A binder at this site on a nuclear transport factor 2 family protein from Microbacteriaceae faces a mixed, largely helical surface. Exposed aliphatic and aromatic side chains, which gain from burial, lie beside carboxylates, which are costly to bury without polar partners. The binder here is a nanobody (VHH), and each candidate is compared with the parent, the best design up to that point. All structures are computed, so every effect on binding is a prediction, not a measurement.

Target sequence: MSNVDIVRAHYDASARGDLPGMVADFAPDIVWTECAGFPTAGTYIGPDAVIDGVFGPTAAEWDGFGVAIDQLVVDGDTVVGVGRYTATHRGTGKALDARTVHVWTVRDGRIAAFEQVADSRIAALAATP

Starting nanobody: EVQLQESGGGLVQAGGSLRLSCAASGSIAGFPFAGWYRQAPGKQREVVAVISRKGTALYVDSVKGRFTISRDNAKNTVYLQMNSLKPEDTAVYYCNVGKSFGPEDGEWGKGTLVTVSS

Co-folded model of the target and the binder:
């Protein structure tokens, strides 16, 4: 499997709600970073921390949370996904429609790191009454 | 090796509720995931809900707000509370526990039929 195929498999699993599939290729010590200003902002180490600190809270806070990737760019161990988030905030009813960039690091056939860059002002406004 | 047995299925009117149970023959505390899947007639098996060993739950969009998954590690049981049932929820429901973070590992039950009449 190529590095881009590994990242595509993660996105495919995410689109169908397949939690085991979403983390199947994570390194045990994956470093997952959610950007400042996003509700889940912070750094999470390991698949359990990502599930409990990112995937779960995101599903709980946002209705219909989706990631649409327009472009994948590969340079060695780095895979960059350019796309957008869409959702409705459950607490406010406001829409999220924000540009996002995902930076993946893939090593030895496993996802070693993830960094989210997103329009955090859009996310913050959607989450604010 | 853990054997799973689903129960609680049956015939229910649209808008009704059912609670599915999945009893395990041994400990499920060490399994990273437990989940409920369903297969409608002529369709492929699809995920409905999954829950991590710490209790973080994820749902397919079509059941969010209506279904609740839980796991009771002390009783080695996984539950699915199904409220506001719709005819499109009609399917055989299967319980699964995952042994690792890989998609190839897991134990499956034999299924329980849920029929939702309009």
């Amino acid at each position: 499997m190529s590095n881009v195929d590994i990242v595509r498999a993660h996105y495919d699993a995410s689109a169908r709600g397949d939690l085991p599939g979403m983390v199947a290729d994570f390194a045990p010590d994956i470093v997952w970073t959610e950007c400042a200003g996003f509700p889940t902002a912070g750094t999470y180490i390991g698949p359990d921390a990502v599930i409990d600190g990112v995937f779960g809270p995101t599903a709980a806070e946002w209705d219909g949370f989706g990631v649409a990737i327009d472009q994948l760019v590969v340079d060695g161990d780095t895979v960059v996904g350019v796309g957008r988030y869409t959702a409705t905030h459950r607490g406010t009813g406001k829409a999220l429609d924000a540009r996002t960039v995902h930076v993946w690091t893939v090593r030895d056939g496993r996802i070693a790191a993830f960094e989210q860059v997103a329009d955090s002002r859009i996310a913050a406004l959607a989450a604010t009454p | 090796e853990v054997q799973l047995q689903e129960s609680g299925g049956g015939l229910v009117q649209a808008g009704g509720s059912l609670r599915l149970s999945c009893a395990a023959s041994g400990s499920i505390a060490g399994f990273p995931f437990a989940g409920w899947y369903r297969q409608a007639p002529g369709k492929q098996r699809e995920v409905v809900a999954v829950i991590s060993r710490k209790g973080t739950a994820l749902y397919v969009d079509s059941v969010k707000g209506r279904f609740t998954i839980s796991r009771d590690n002390a009783k080695n049981t996984v539950y699915l509370q199904m409220n506001s049932l719709k005819p499109e929820d009609t399917a055989v429901y299967y319980c699964n526990v995952g042994k690792s973070f890989g998609p190839e590992d897991g134990e499956w039950g034999k299924g329980t039929l849920v029929t939702v009449s309009s």

Numbering runs sequentially along each chain, without an antibody scheme. Every replacement is in the nanobody.

## Candidate 1: position 33

Phe33→Glu in CDR1 sharply decreases predicted affinity. The original ring rests on target Pro20 and Ile51, whereas the glutamate variant has no reliable binding pose. A carboxylate probably pays a heavy desolvation cost against this nonpolar patch.

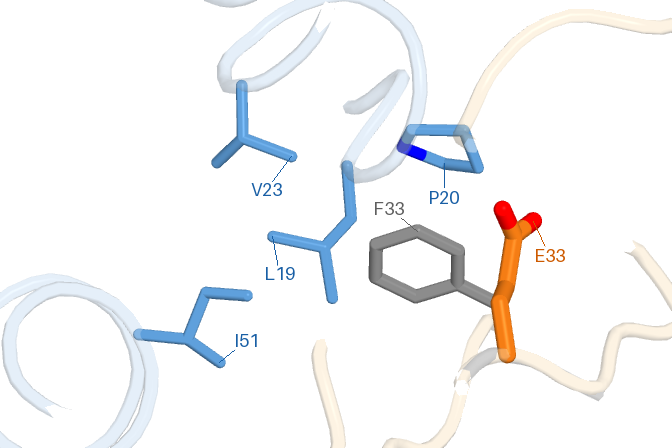
Phe33→Glu is overlaid on the parent's pose near Leu19, Pro20, Val23 and Ile51, with the old side chain gray, the new one orange and target residues blue. In every panel, a dashed line is a polar contact in that particular model; some don't hold up in repeat predictions, and the text doesn't count them.

## Candidate 2: position 53

With Arg53→Gly in CDR2, predicted affinity falls steeply. Arginine forms a salt bridge with target Asp48, and the variant cannot be placed with confidence. Glycine removes the charge and may also loosen the loop.

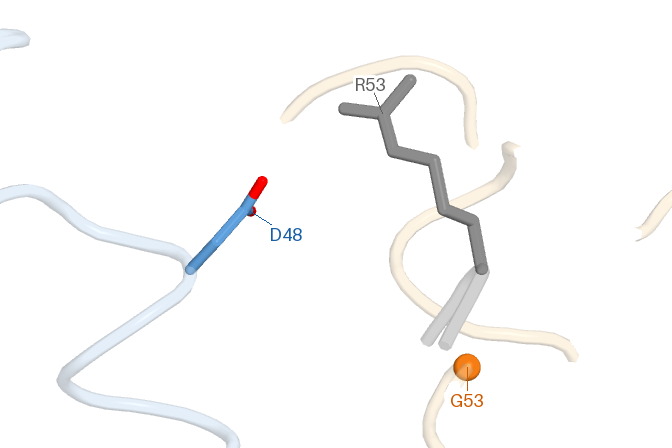
Arg53→Gly is shown beside target Asp48.

## Candidate 3: position 33

Phe33→Leu increases predicted affinity. Leucine keeps the contacts with target Pro20 and Ile51, while binder Val50 now reaches Pro20 and binder Phe101 reaches Asp48. The smaller hydrophobe may let its neighbors settle closer. This candidate becomes the parent.

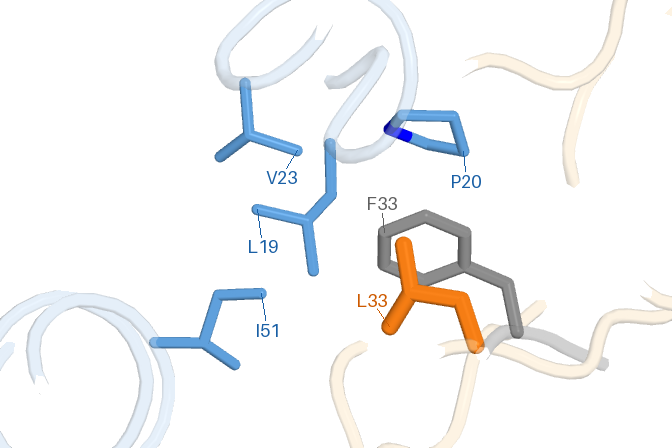
Phe33→Leu is shown with target Leu19, Pro20, Val23 and Ile51.

## Candidate 4: position 58

Leu58→Ile in CDR2 leaves predicted affinity essentially unchanged. Isoleucine retains target Leu19 and Phe55 and adds Gly56, but binder Leu33 loses target Ile51. The gain and loss may cancel, and the parent stays.

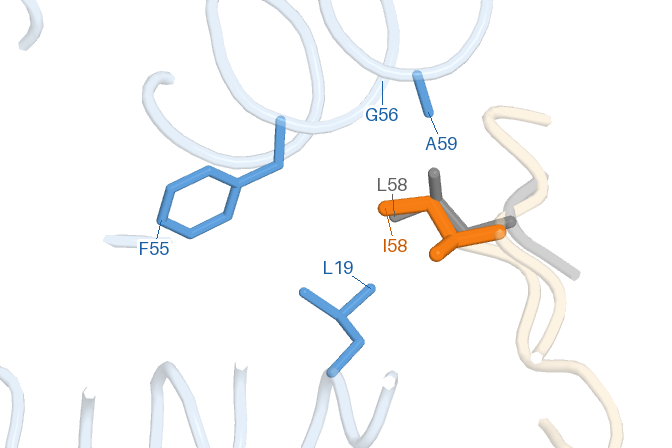
Leu58→Ile is shown with target Leu19, Phe55, Gly56 and Ala59.

## Candidate 5: position 56

A large decrease in predicted affinity follows Thr56→Tyr in CDR2. Threonine lies against target Ile51 and Asp52 and hydrogen-bonds to the latter; tyrosine yields no dependable pose. Its ring is probably too bulky and holds the hydroxyl too far out.

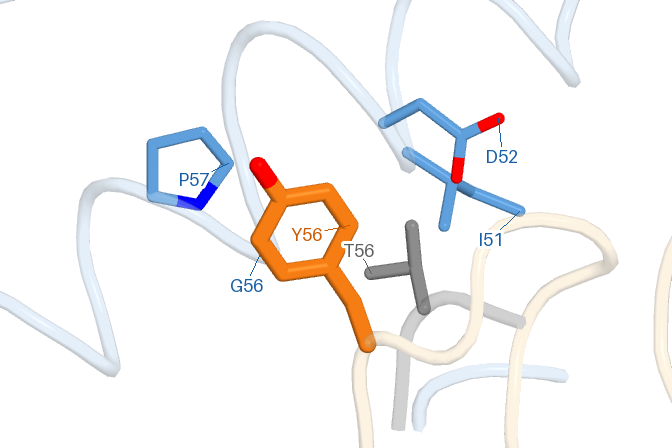
Thr56→Tyr is shown with target Ile51, Asp52, Gly56 and Pro57.

## Candidate 6: position 56

Thr56→Leu also decreases predicted affinity greatly, leaving the binding mode undefined. Although smaller than tyrosine, leucine cannot supply threonine's hydrogen bond and would put a nonpolar group against target Asp52.

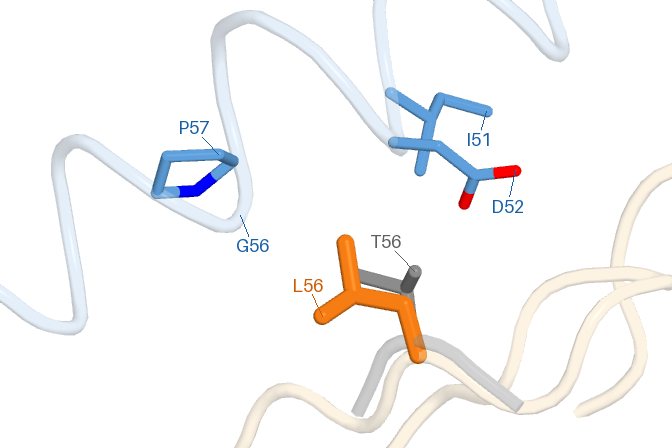
Thr56→Leu is shown with target Ile51, Asp52, Gly56 and Pro57.

## Candidate 7: positions 53 and 58

Predicted affinity decreases with Arg53→Lys/Leu58→Met. Lysine only grazes target Asp48, where arginine forms a salt bridge, while methionine keeps target Leu19 and Phe55 and adds Gly56. Lysine's shorter reach is a plausible cause, but neither replacement is tested alone.

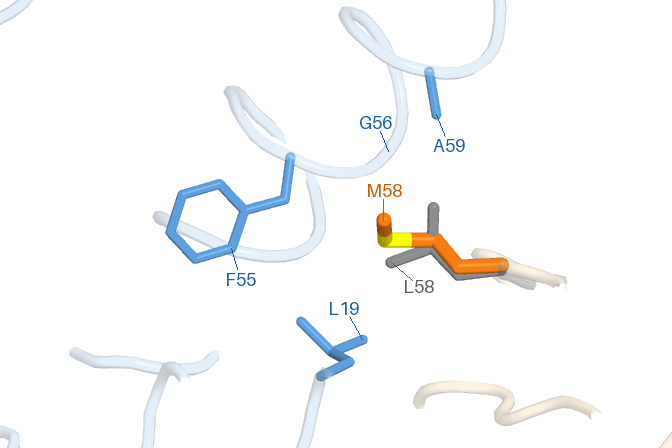
Leu58→Met is shown with target Leu19, Phe55, Gly56 and Ala59.

## Candidate 8: position 103

Pro103→Asp in CDR3 decreases predicted affinity. Proline contacts target Pro20, whereas aspartate merely brushes target Arg110. The nanobody shifts: its Pro32 and Leu33 meet target Asp48 and its Val47 meets Pro20, but Leu33 leaves Pro20 and Ile51, and Val50 leaves Leu19. This appears to be a poor exchange for the lost hydrophobic packing.

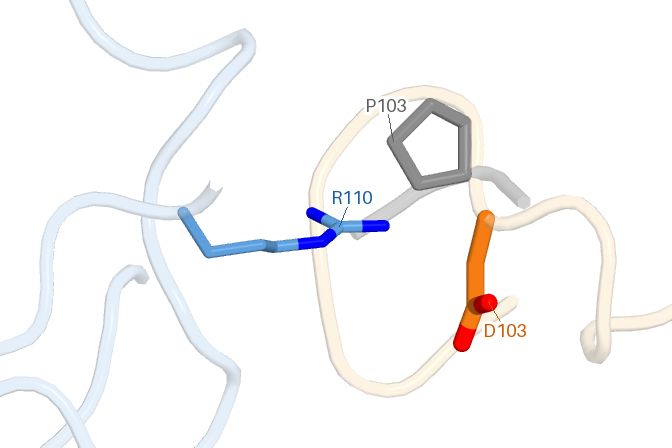
Pro103→Asp is shown near target Arg110, with the parent overlaid on the new pose.

## Candidate 9: positions 33 and 58

Leu33→Phe/Leu58→Trp produces a large drop in predicted affinity. Tryptophan hydrogen-bonds to the backbone of target Gly17 and contacts Leu19 and Pro20, but gives up Phe55. In the shifted pose, phenylalanine moves from target Pro20 toward Pro47 and Asp48, and binder Val50 loses Leu19 and Pro20. The combined bulk may displace the nanobody, though the loss cannot be assigned to either ring alone.

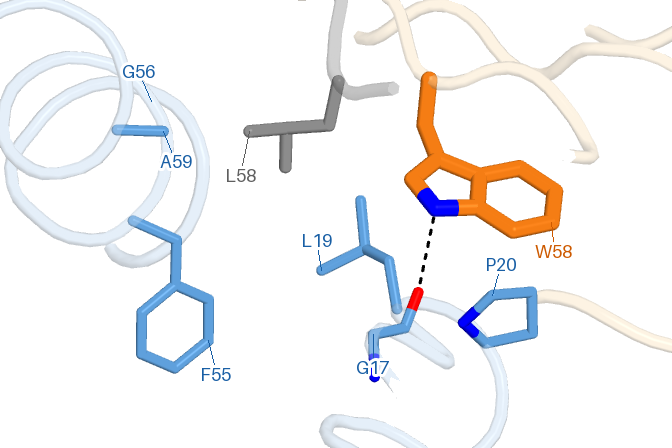
Leu58→Trp is shown with target Gly17, Leu19, Pro20 and Phe55.

## Candidate 10: position 53

With Arg53→Ser, predicted affinity decreases. The salt bridge to target Asp48 disappears, and serine finds no lasting partner. Target Pro20 also exchanges binder Leu33 for Val47. Together with the glycine and lysine candidates, this suggests that both arginine's charge and its reach matter.

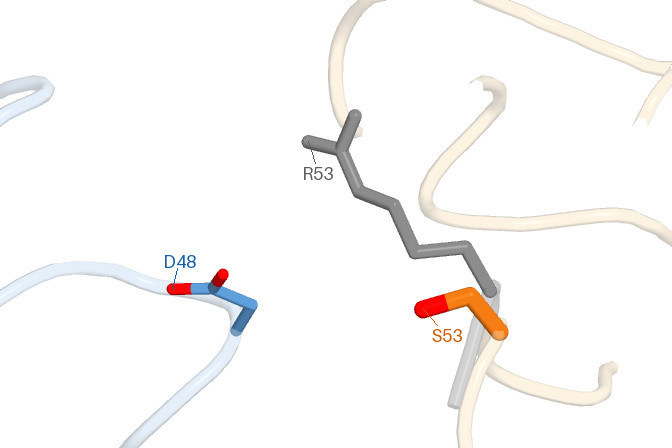
Arg53→Ser is shown beside target Asp48.

## Candidate 11: position 101

Phe101→Ile in CDR3 makes little difference to predicted affinity. The ring spans target Val23, Pro47, Asp48 and Ile51, while isoleucine covers Pro20 and Val23. The pose shifts much as in candidate 8, and the contacts do not explain why it costs so little here. The parent keeps Phe101.

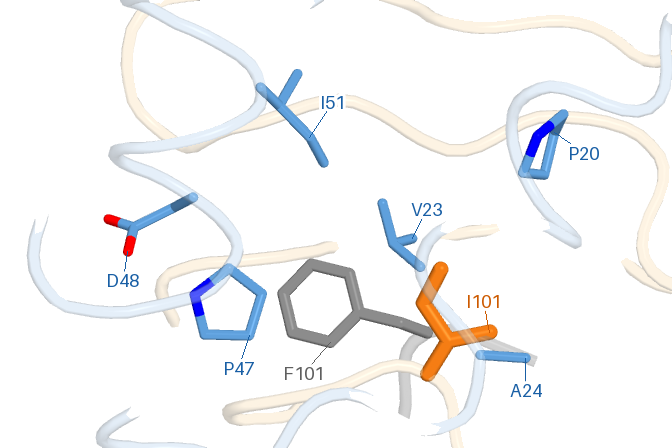
Phe101→Ile is shown with target Pro20, Val23, Pro47, Asp48 and Ile51.

## Candidate 12: positions 53 and 103

Arg53→Ser/Pro103→Leu decreases predicted affinity. The contacts with target Asp48 and Pro20 at these positions are lost, and neither new side chain engages the target consistently. The pose again shifts, drawing binder Leu33 and Val50 off the hydrophobic patch. Because Arg53→Ser is unfavorable by itself, the result says little about leucine.

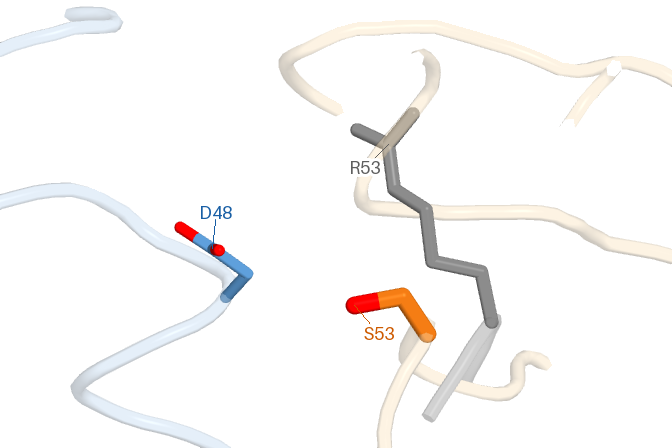
Arg53→Ser, one replacement of the pair, is shown beside target Asp48.

## Candidate 13: position 98

Predicted affinity increases with Gly98→Gln in CDR3. Glycine has no persistent target contact, and glutamine only skims target Pro20. So light a touch hardly explains the gain; replacing glycine may also restrain the loop. The parent now carries Leu33 and Gln98.

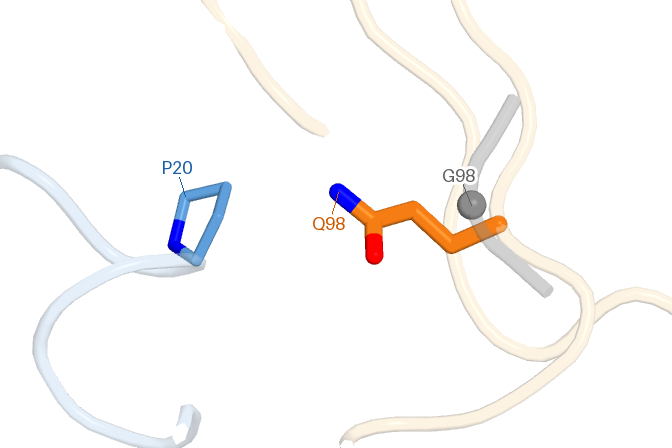
Gly98→Gln is shown beside target Pro20.

## Candidate 14: position 56

Thr56→Ile causes a steep decrease in predicted affinity, and no credible pose emerges. Isoleucine shares threonine's β-branching but is larger and lacks the hydroxyl that bonds to target Asp52. Branching alone is apparently insufficient.

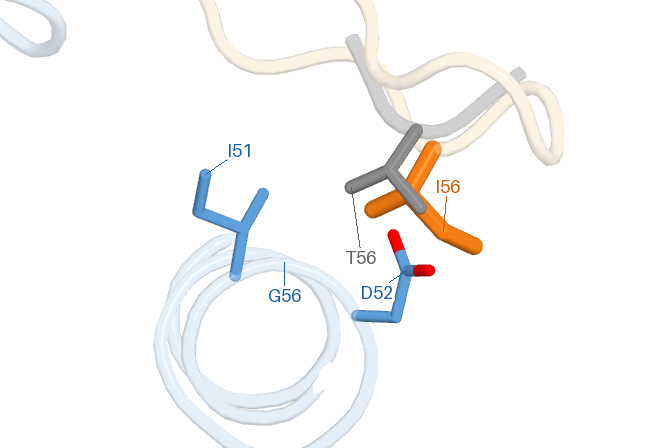
Thr56→Ile is shown with target Ile51, Asp52 and Gly56.

## Candidate 15: positions 58 and 103

Leu58→Ile/Pro103→Leu increases predicted affinity. Isoleucine keeps target Phe55 and trades Leu19 for Gly56 and Ala59. Pro103 has no stable contact in this parent, whereas leucine lies across target Pro20, Gly21 and Ala24. Binder Leu33 picks up Leu19, although Val50 loses Pro20 and binder Asp61 approaches the like-charged target Asp63.

Broader nonpolar coverage probably accounts for the gain. Leu58→Ile alone is neutral in an earlier parent, which hints at a role for Leu103 without isolating it. Both replacements carry forward.

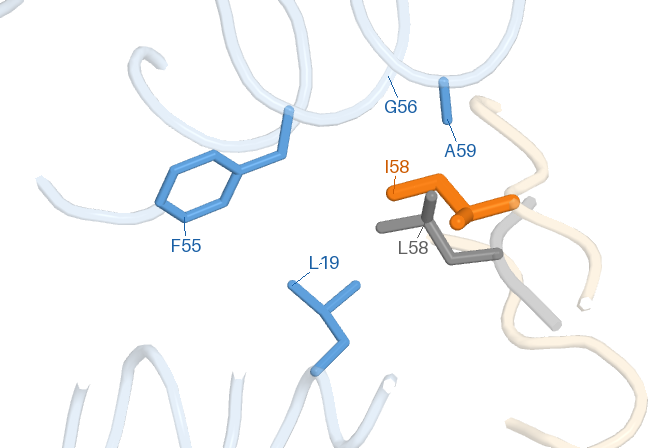
Leu58→Ile is shown with target Leu19, Phe55, Gly56 and Ala59.

## Candidate 16: positions 54 and 56

Under Lys54→Tyr/Thr56→Asp, predicted affinity decreases sharply. Both original CDR2 residues contact target Asp52, and the variant has no trustworthy pose. Removing a positive charge while adding a negative one probably makes the loop repel this acidic patch, though the two effects are not separated.

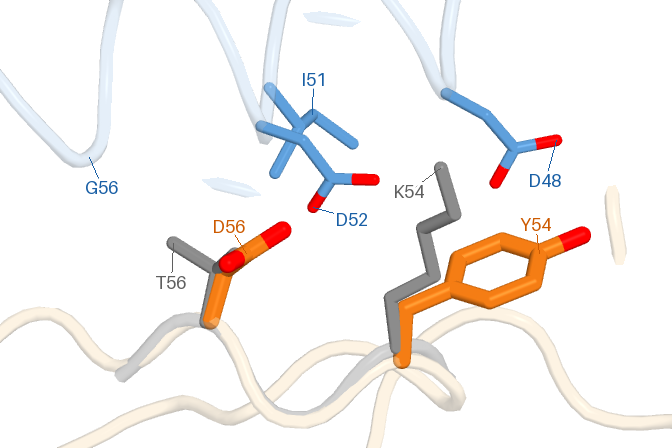
Lys54→Tyr/Thr56→Asp is overlaid on the parent's pose near target Asp48, Ile51, Asp52 and Gly56.

## What the site favors

The best design overall is candidate 15, which carries Phe33→Leu/Leu58→Ile/Gly98→Gln/Pro103→Leu. Its interface is modeled with confidence, and its predicted affinity is far above that of the starting nanobody.

Final nanobody: EVQLQESGGGLVQAGGSLRLSCAASGSIAGFPLAGWYRQAPGKQREVVAVISRKGTAIYVDSVKGRFTISRDNAKNTVYLQMNSLKPEDTAVYYCNVQKSFGLEDGEWGKGTLVTVSS

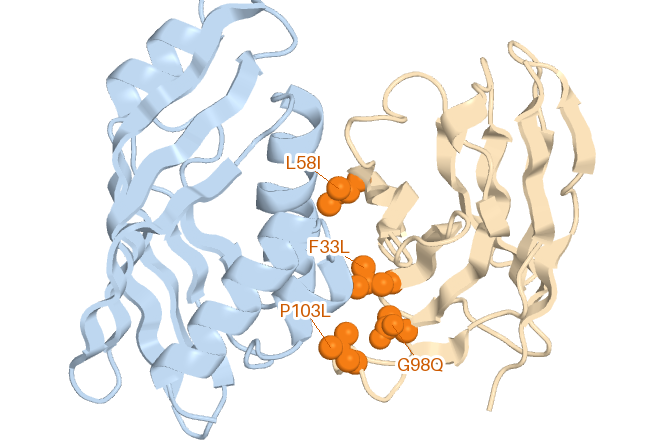
The final complex is shown with the target pale blue, the binder pale orange and side chains that differ from the start as orange spheres.

At the target's acidic patch, the predictions favor preserving the polar residues of CDR2. Binder Arg53 pairs with target Asp48, while binder Ser52 and Thr56 hydrogen-bond to target Asp52, with Lys54 alongside. In the framework, binder Lys64 adds a salt bridge to target Asp63 and hydrogen bonds to the nearby backbone, despite lying close to target Arg90.

On the nonpolar surface, they favor mostly medium-sized aliphatic side chains: binder Leu33 and Val50 around target Leu19, Ile58 against Phe55, Gly56 and Ala59, and Leu103 over Pro20, Gly21 and Ala24. Binder Gln98 also rests on target Pro20. Position 101 accepts phenylalanine or isoleucine against target Val23.

The predictions argue against acidic residues at binder positions 33 and 103, paired aromatic rings at 33 and 58, shorter side chains at 53, and bulkier, nonpolar or acidic substitutes for Thr56.